The target is DNA-directed RNA polymerase subunit G from Fervidicoccus.

Target sequence: MTMTSLKFENLEISKISPSIIPSVFESIARSPAGLEVTFEFHAKMQLSYKEGEKLSLSISSQRLEPSGPSSLCGKATLYSIKQKEGKLIYLFSAGGLILRLSSPSQLEGLEVSTDYYFCIDMV

Starting minibinder: MERKPAKRVRIVEGEDRGVKYLVVYVYFEKEDGSVLEAVIYLNAEDVDKKSIVEFYRKLEDKVEDGEFVFESPEEVREEVEEVYEEAVR

In silico complex, binder last:
């Protein structure tokens, strides 16, 4: 079995806005290396993300532990990888909510139709 | 009364009394900014993960291409069911 462990640091939130899905918010965060992470979260999760805050994202084949009360952790399926404008777009669904990674280069160890554990942690 | 493209789709997997099913949500934005939600239930007994992923990918592609254009919930259900049959074939 392939074991996957990816970590992306220094993701700065640039925008938080309501999603078309009621009571769901969308956050966009970017790293200095050019990775863009878009993720949705429900208002009931009582997460207090704000523009300018720094996050990390971990993606693993094994369960992850949240680092604190503001962590967003779950299980997501990678359902599509697309190429657009010179970037690779990794589309995950977590209980029907989006986790989307736009990367300037290929991310290793990710396979379509595979479930991964993820955590988004505030730093 | 112009037909409108769907803006978002999501699929949630569920199970009731041992029978696996999918709940498909399709979202439309009206001109006044309000949101319409269509909800479609699909039997997923004996449907493997790969087929569910293919189904989701096909639906997401239709949303991205602007091909999910509807006036009514009945039209949405018919199109979703047609895509599902293609994906699980």
């Amino acid at each position: 079995m392939t074991m996957t462990s990816l970590k992306f640091e220094n993701l700065e939130i640039s925008k938080i806005s309501p999603s078309i899905i009621p009571s769901v918010f969308e956050s966009i965060a970017r790293s200095p290396a050019g990775l863009e992470v878009t993720f949705e979260f429900h208002a009931k999760m009582q997460l207090s993300y704000k523009e300018g805050e720094k996050l990390s994202l971990s993606i693993s084949s094994q369960r992850l532990e949240p680092s604190g009360p503001s962590s967003l952790c779950g299980k997501a399926t990678l359902y599509s990888i697309k190429q657009k404008e010179g970037k690779l777009i990794y589309l995950f669904s977590a209980g029907g909510l989006i986790l989307r990674l736009s990367s300037p280069s290929q991310l290793e160890g990710l396979e379509v139709s595979t479930d991964y554990y993820f955590c988004i942690d505030m730093v | 009364m112009e037909r409108k493209p769907a803006k978002r789709v999501r699929i949630v997997e569920g199970e009731d009394r041992g029978v696996k099913y999918l709940v498909v949500y399709v979202y439309f934005e009206k001109e006044d900014g309000s949101v319409l939600e269509a909800v479609i239930y699909l039997n997923a007994e004996d449907v493997d993960k790969k087929s569910i992923v293919e189904f989701y990918r096909k639906l997401e592609d239709k949303v991205e291409d602007g091909e999910f254009v509807f006036e009514s919930p009945e039209e949405v259900r018919e199109e979703v069911e047609e895509v599902y049959e293609e994906a699980v074939r």

All structures and outcomes here were computed, and none was measured in an assay.

## Variant 1: F28S

Under F28S, predicted affinity for the target went down. Phe28, in the binder's second strand, had only grazed the target's Ile20, and serine made no lasting contact. The larger changes were in the binder's first strand. Lys7 left the target's Ile20, and Arg8 lost its salt bridge to the target's Glu40 and its hydrogen bond to the backbone of Gly96. The binder's Arg10 took over the salt bridge and reached the target's Ile21 and Ile98, which apparently did not compensate. The starting design remained the running best.

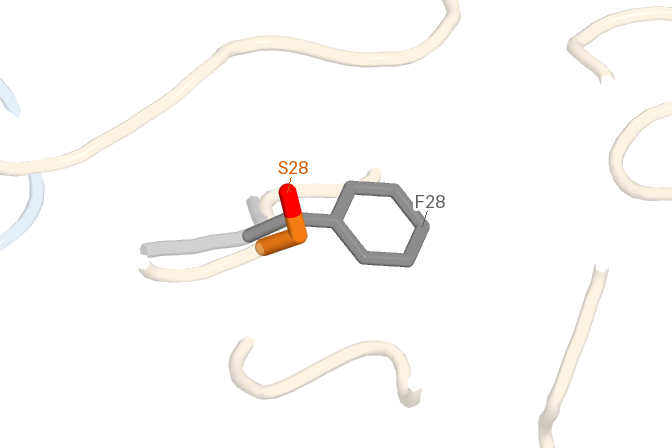
Close-up of F28S, with the old side chain gray and the new one orange; target residues, blue in these close-ups, are too distant here to be drawn. These views use one predicted model apiece and draw its polar contacts as dashes; some don't hold up in repeat predictions, and the text doesn't count them.

## Variant 2: Y56M

With Y56M swapped in, the design ended up a stronger predicted binder. Tyr56, on the binder's first helix, had rested against the target's Tyr79 and Ser93. Methionine kept only Tyr79, and the neighboring binder residue Arg57 drew back from the target's Ser80. Fewer contacts do not explain a gain, though a flexible, nonpolar chain may fit beside the Tyr79 ring more easily than a second rigid ring. Y56M was carried forward.

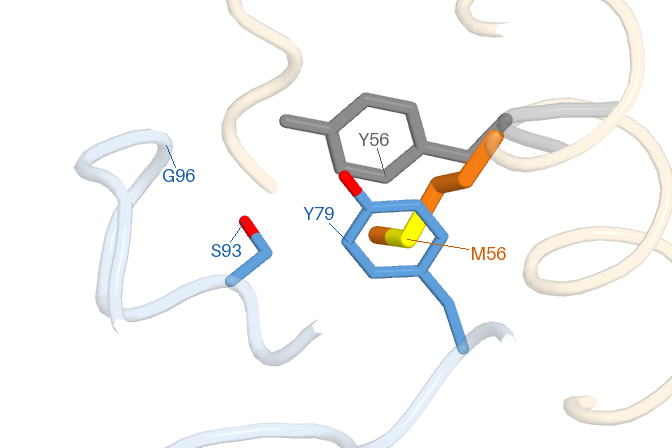
Close-up of Y56M with the target's Tyr79, Ser93 and Gly96.

## Variant 3: I11V

Given I11V, the binder was expected to bind the target about the same. Ile11, in its first strand, had brushed the target's Ser93, Gly95 and Gly96, and valine still brushed Ser93 and Gly96. Removing one carbon from so marginal a contact evidently mattered little, and the mutation was not kept.

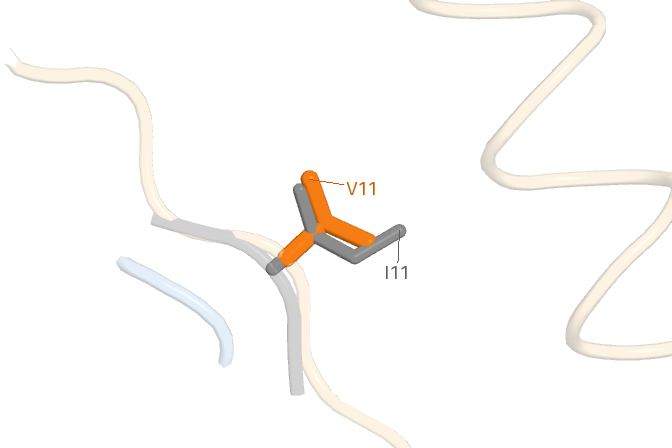
Close-up of I11V, with no target residue near enough to draw.

## Variant 4: E64R

Relative to the running best, E64R seemed to leave predicted complex formation unaffected. Glu64, on the binder's first helix, had formed salt bridges with the target's Lys82 and Lys84. Arginine lay against Lys82 instead, bringing two positive charges together. That the reversal was tolerated suggests these salt bridges were worth little, as is common where water competes for charged groups. Glu64 stayed.

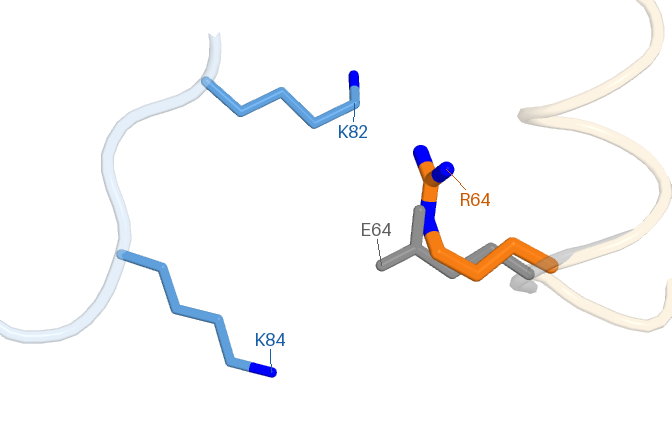
Close-up of E64R with the target's Lys82 and Lys84.

## Variant 5: Y27I

Y27I lowered the computed affinity. Tyr27, in the binder's second strand, had covered Ile20, Ile21 and Pro22 in a target loop, whereas isoleucine reached only the two isoleucines. Aromatic rings stack well against proline, so the shorter, branched side chain probably gave up a useful part of this nonpolar patch. The tyrosine was retained.

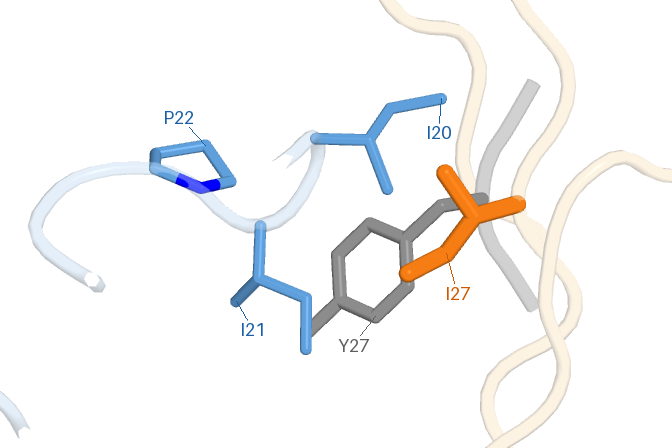
Close-up of Y27I with the target's Ile20, Ile21 and Pro22.

## Variant 6: I11T+V35W

Swapping in I11T+V35W gave a weaker predicted binder. Threonine at binder position 11 kept faint contact with the target's Ser93 and Gly96, much as valine had. In the binder's third strand, tryptophan met the target's Ile20 just as Val35 had, while the binder's Lys7 lost its contact there. The bulky indole may have crowded that spot, or the polar threonine may have unsettled the first strand; the two effects could not be separated. Neither mutation was kept.

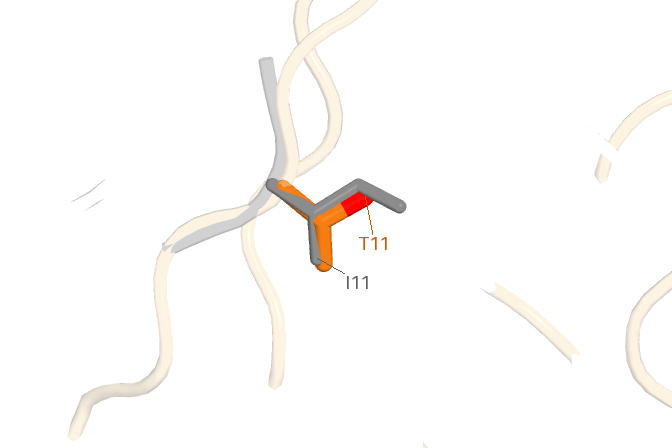
Close-up of I11T, with no target residue close enough to show.

## Variant 7: R10M

Once given R10M, the binder was predicted to bind the target better. Arg10, in its first strand, had touched only the target's Gly96, and methionine added Ile21 to that contact. An isoleucine and a glycine offer no charged partner for arginine, so a side chain with similar reach and a nonpolar tip was plausibly the better match. R10M joined Y56M in the running best.

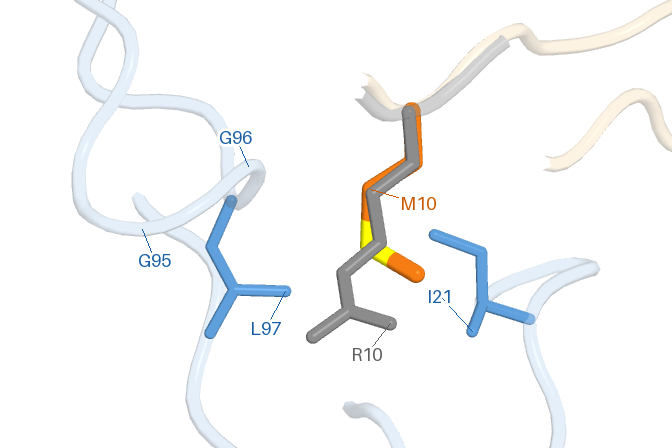
Close-up of R10M with the target's Ile21, Gly95, Gly96 and Leu97.

## Variant 8: R57K

Compared with the running best, R57K appeared neither to favor nor to disfavor the modelled complex. At this position on the binder's first helix, arginine and lysine both just skimmed the target's Tyr79 and Ser80. The exchange preserved the charge and the light contact, and it was not adopted.

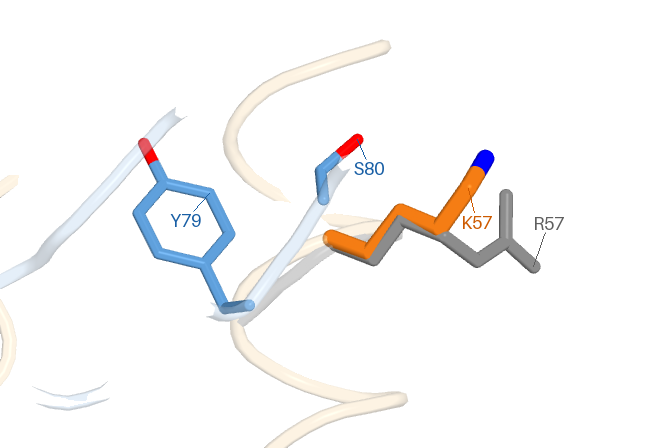
Close-up of R57K with the target's Tyr79 and Ser80.

## Variant 9: I11L+E64K

Under I11L+E64K, predicted affinity fell. Leucine at binder position 11 stayed at the fringe of the target's Ser93 and Gly96. Lysine at binder position 64 lost the salt bridge to the target's Lys82 and found no other steady partner, while the binder's Met56 picked up the target's Ser93. Charge repulsion is a tempting explanation, but arginine had been tolerated at 64, and leucine, lacking isoleucine's beta branch, may also have suited the strand less well. Both mutations were dropped.

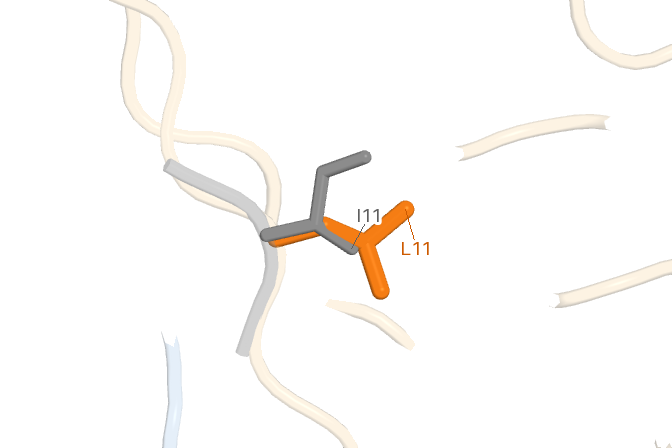
Close-up of I11L, with no target residue within drawing range.

## Variant 10: R57L+E60P

With R57L+E60P in place, the design became a far weaker predicted binder. Its Arg57 had lightly touched the target's Tyr79 and Ser80, and its Glu60 had leaned on Tyr79. The variant could not be placed reliably on the target, so no new contacts could be read. Proline lacks the amide hydrogen a helix needs and may have distorted the binder's first helix, although the leucine was never tested alone. The running best was unchanged.

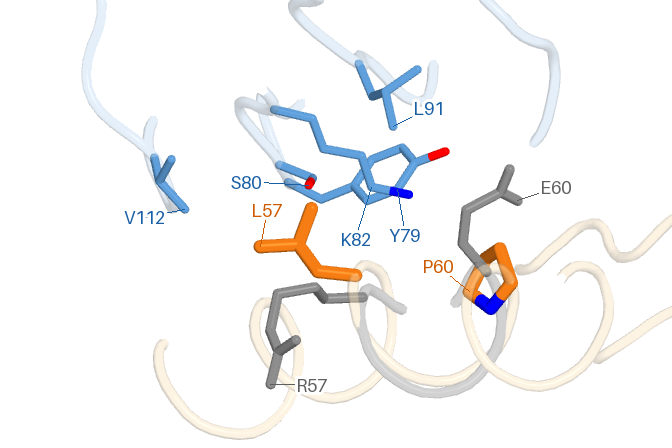
Close-up of R57L+E60P, laid onto the earlier design's pose, with the target's Tyr79, Ser80, Lys82, Leu91 and Val112.

## Variant 11: D48S

Carrying D48S, the binder was expected to bind no differently. Position 48 lay in a binder loop just before the first helix, and neither aspartate nor serine held a contact with the target. The lost charge seemed immaterial, and Asp48 stayed.

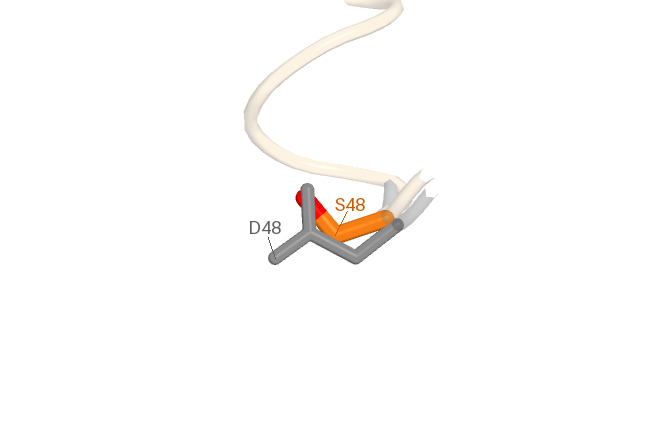
Close-up of D48S, with no target residue near enough to draw.

## Variant 12: F28S+E60D

Relative to the running best, F28S+E60D seemed to favor complex formation in the prediction. Serine at binder position 28 grazed the target's Ile20, as phenylalanine had, and the shorter aspartate at binder position 60 still lay against the target's Tyr79. The visible change was in the binder's third strand, where Val35 left the target's Ile20 and Ser34 moved in, touching that residue and hydrogen bonding to its backbone.

That bond may have helped fix the target loop against the binder. However, F28S alone had been unfavorable in the starting design and E60D was never tried separately, so neither could take the credit. Both were carried forward.

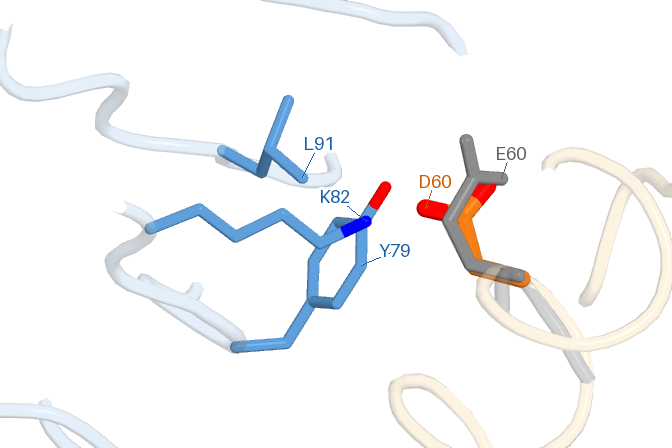
Close-up of E60D with the target's Tyr79, Lys82 and Leu91.

## Variant 13: E79F

Under E79F, computed affinity held steady. The binder's Glu79 sat on its second helix without a stable target contact, and phenylalanine made none either. An aromatic ring with no target surface to cover presumably had nothing to add, and it was not kept.

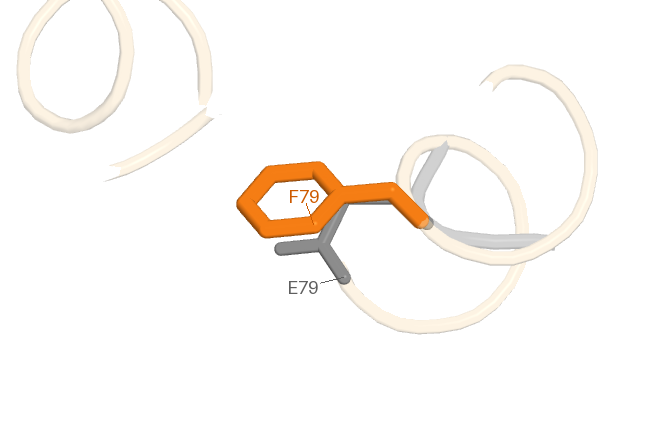
Close-up of E79F, with no target residue close enough to show.

## Variant 14: Y41K

Swapping in Y41K left predicted binding much like that of the running best. Tyr41 belonged to the binder's third strand but did not engage the target, nor did lysine. This fit with the indifference to so large a chemical change, and Tyr41 remained.

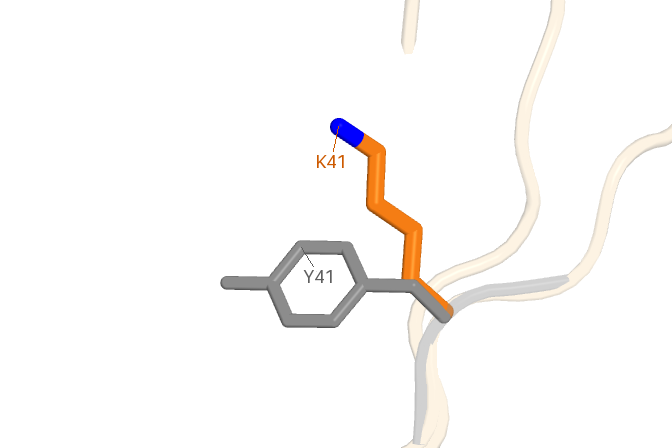
Close-up of Y41K, with no target residue within drawing range.

## Variant 15: M10E+E64Q

Given M10E+E64Q, the binder was predicted to bind the target worse. Glutamate at binder position 10 touched the target's Ile21 and Gly96, as methionine had, but placed a charge against that largely nonpolar surface. Glutamine at binder position 64 lost the salt bridge to the target's Lys82. The earlier single mutations at these positions made the charge at 10 the likelier cause, though this pair could not establish it. Neither mutation was adopted.

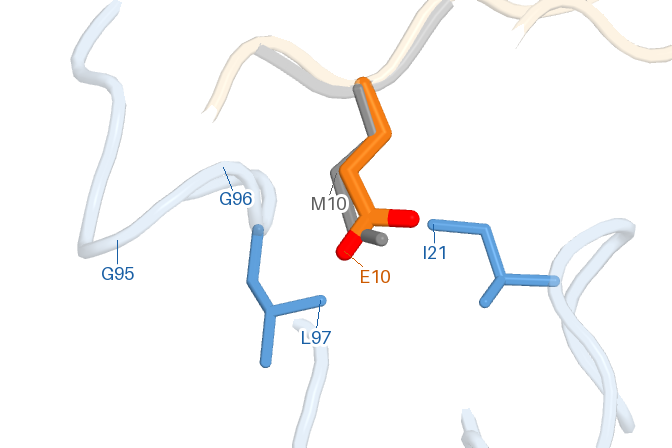
Close-up of M10E with the target's Ile21, Gly95, Gly96 and Leu97.

## Variant 16: R57K

Against the running best, which now included F28S+E60D, R57K seemed to leave predicted complex formation unchanged. The binder's Arg57 had skimmed the target's Tyr79 and Ser80, while lysine settled more firmly on Ser80 alone. As before, the two long, basic side chains looked interchangeable, and arginine stayed.

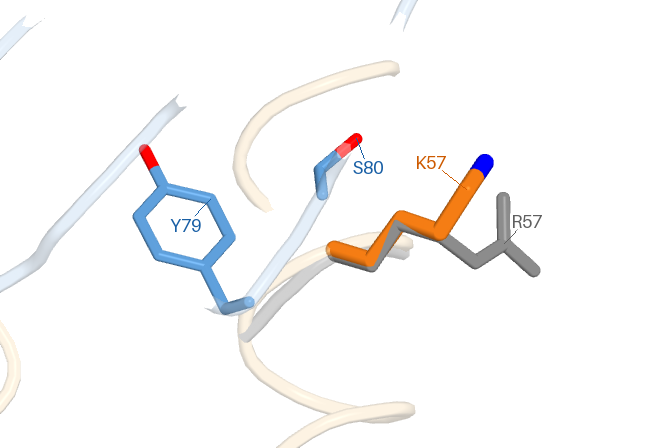
Close-up of R57K with the target's Tyr79 and Ser80.

## Variant 17: R77E

With R77E, predicted affinity stayed about level. Neither arginine nor glutamate at this position on the binder's second helix made a steady target contact, so the charge reversal probably lay too far from the interface to matter. It was not kept.

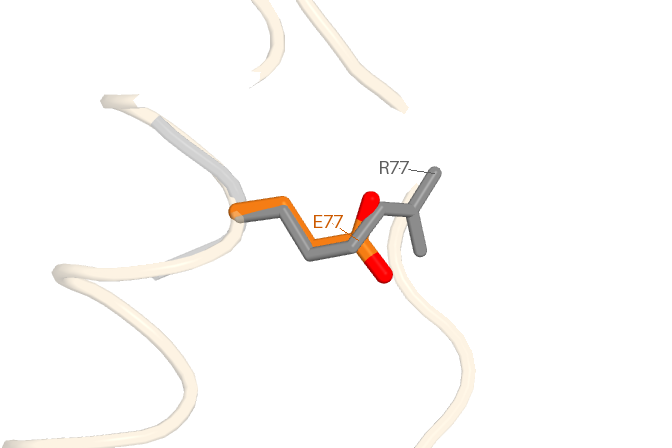
Close-up of R77E, with no target residue near enough to draw.

## The best design and what the target wants

The best design carried R10M+F28S+Y56M+E60D. It was predicted to bind far better than the starting design, with a confidently modelled interface.

Final sequence: MERKPAKRVMIVEGEDRGVKYLVVYVYSEKEDGSVLEAVIYLNAEDVDKKSIVEFMRKLDDKVEDGEFVFESPEEVREEVEEVYEEAVR

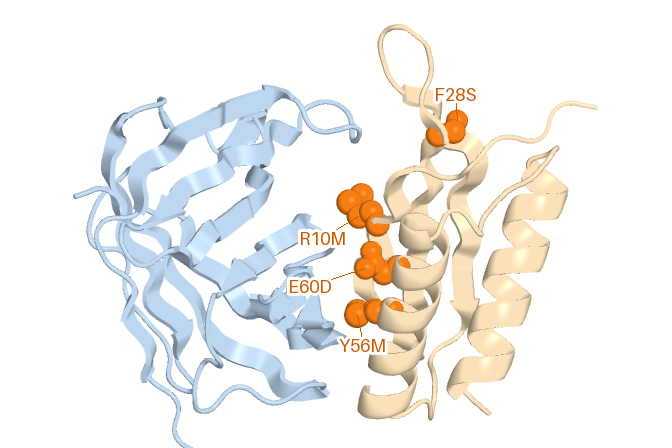
The whole final complex, with the target pale blue, the binder pale orange and side chains that differ from the start as orange spheres.

The predictions favored a binder that covers two regions of this target. The first is the nonpolar loop of Ile20, Ile21 and Pro22, together with nearby Gly96. It was best served by an aromatic ring at binder position 27, reaching the proline, and an uncharged methionine at 10. The binder's Lys7, Glu29 and Ser34 surrounded the target's Ile20, with Ser34 bonding to its backbone. The binder's Arg8 lay across the target's Ile20, Ile21 and Ile98 while pairing with Glu40 and bonding to the Gly96 backbone, though it was never mutated.

The second region is the strand surface around the target's Tyr79, met by Val53, Met56 and Asp60 of the binder's first helix. Methionine was preferred to tyrosine at 56, while Asp60 was favored only as a pair with Ser28. At the margins, the binder's Lys49 engaged the target's Thr77 and Asp115, and its Asp61 and Glu64 paired with the target's Lys82, although the acid at 64 appeared dispensable.

The predictions argued against trading the ring at binder position 27 for isoleucine and, less cleanly, against a charge at 10, a proline in the first helix or tryptophan at 35. Conservative exchanges to valine at 11 and lysine at 57 gained nothing, nor did mutations at binder positions 41, 48, 77 and 79, away from the interface.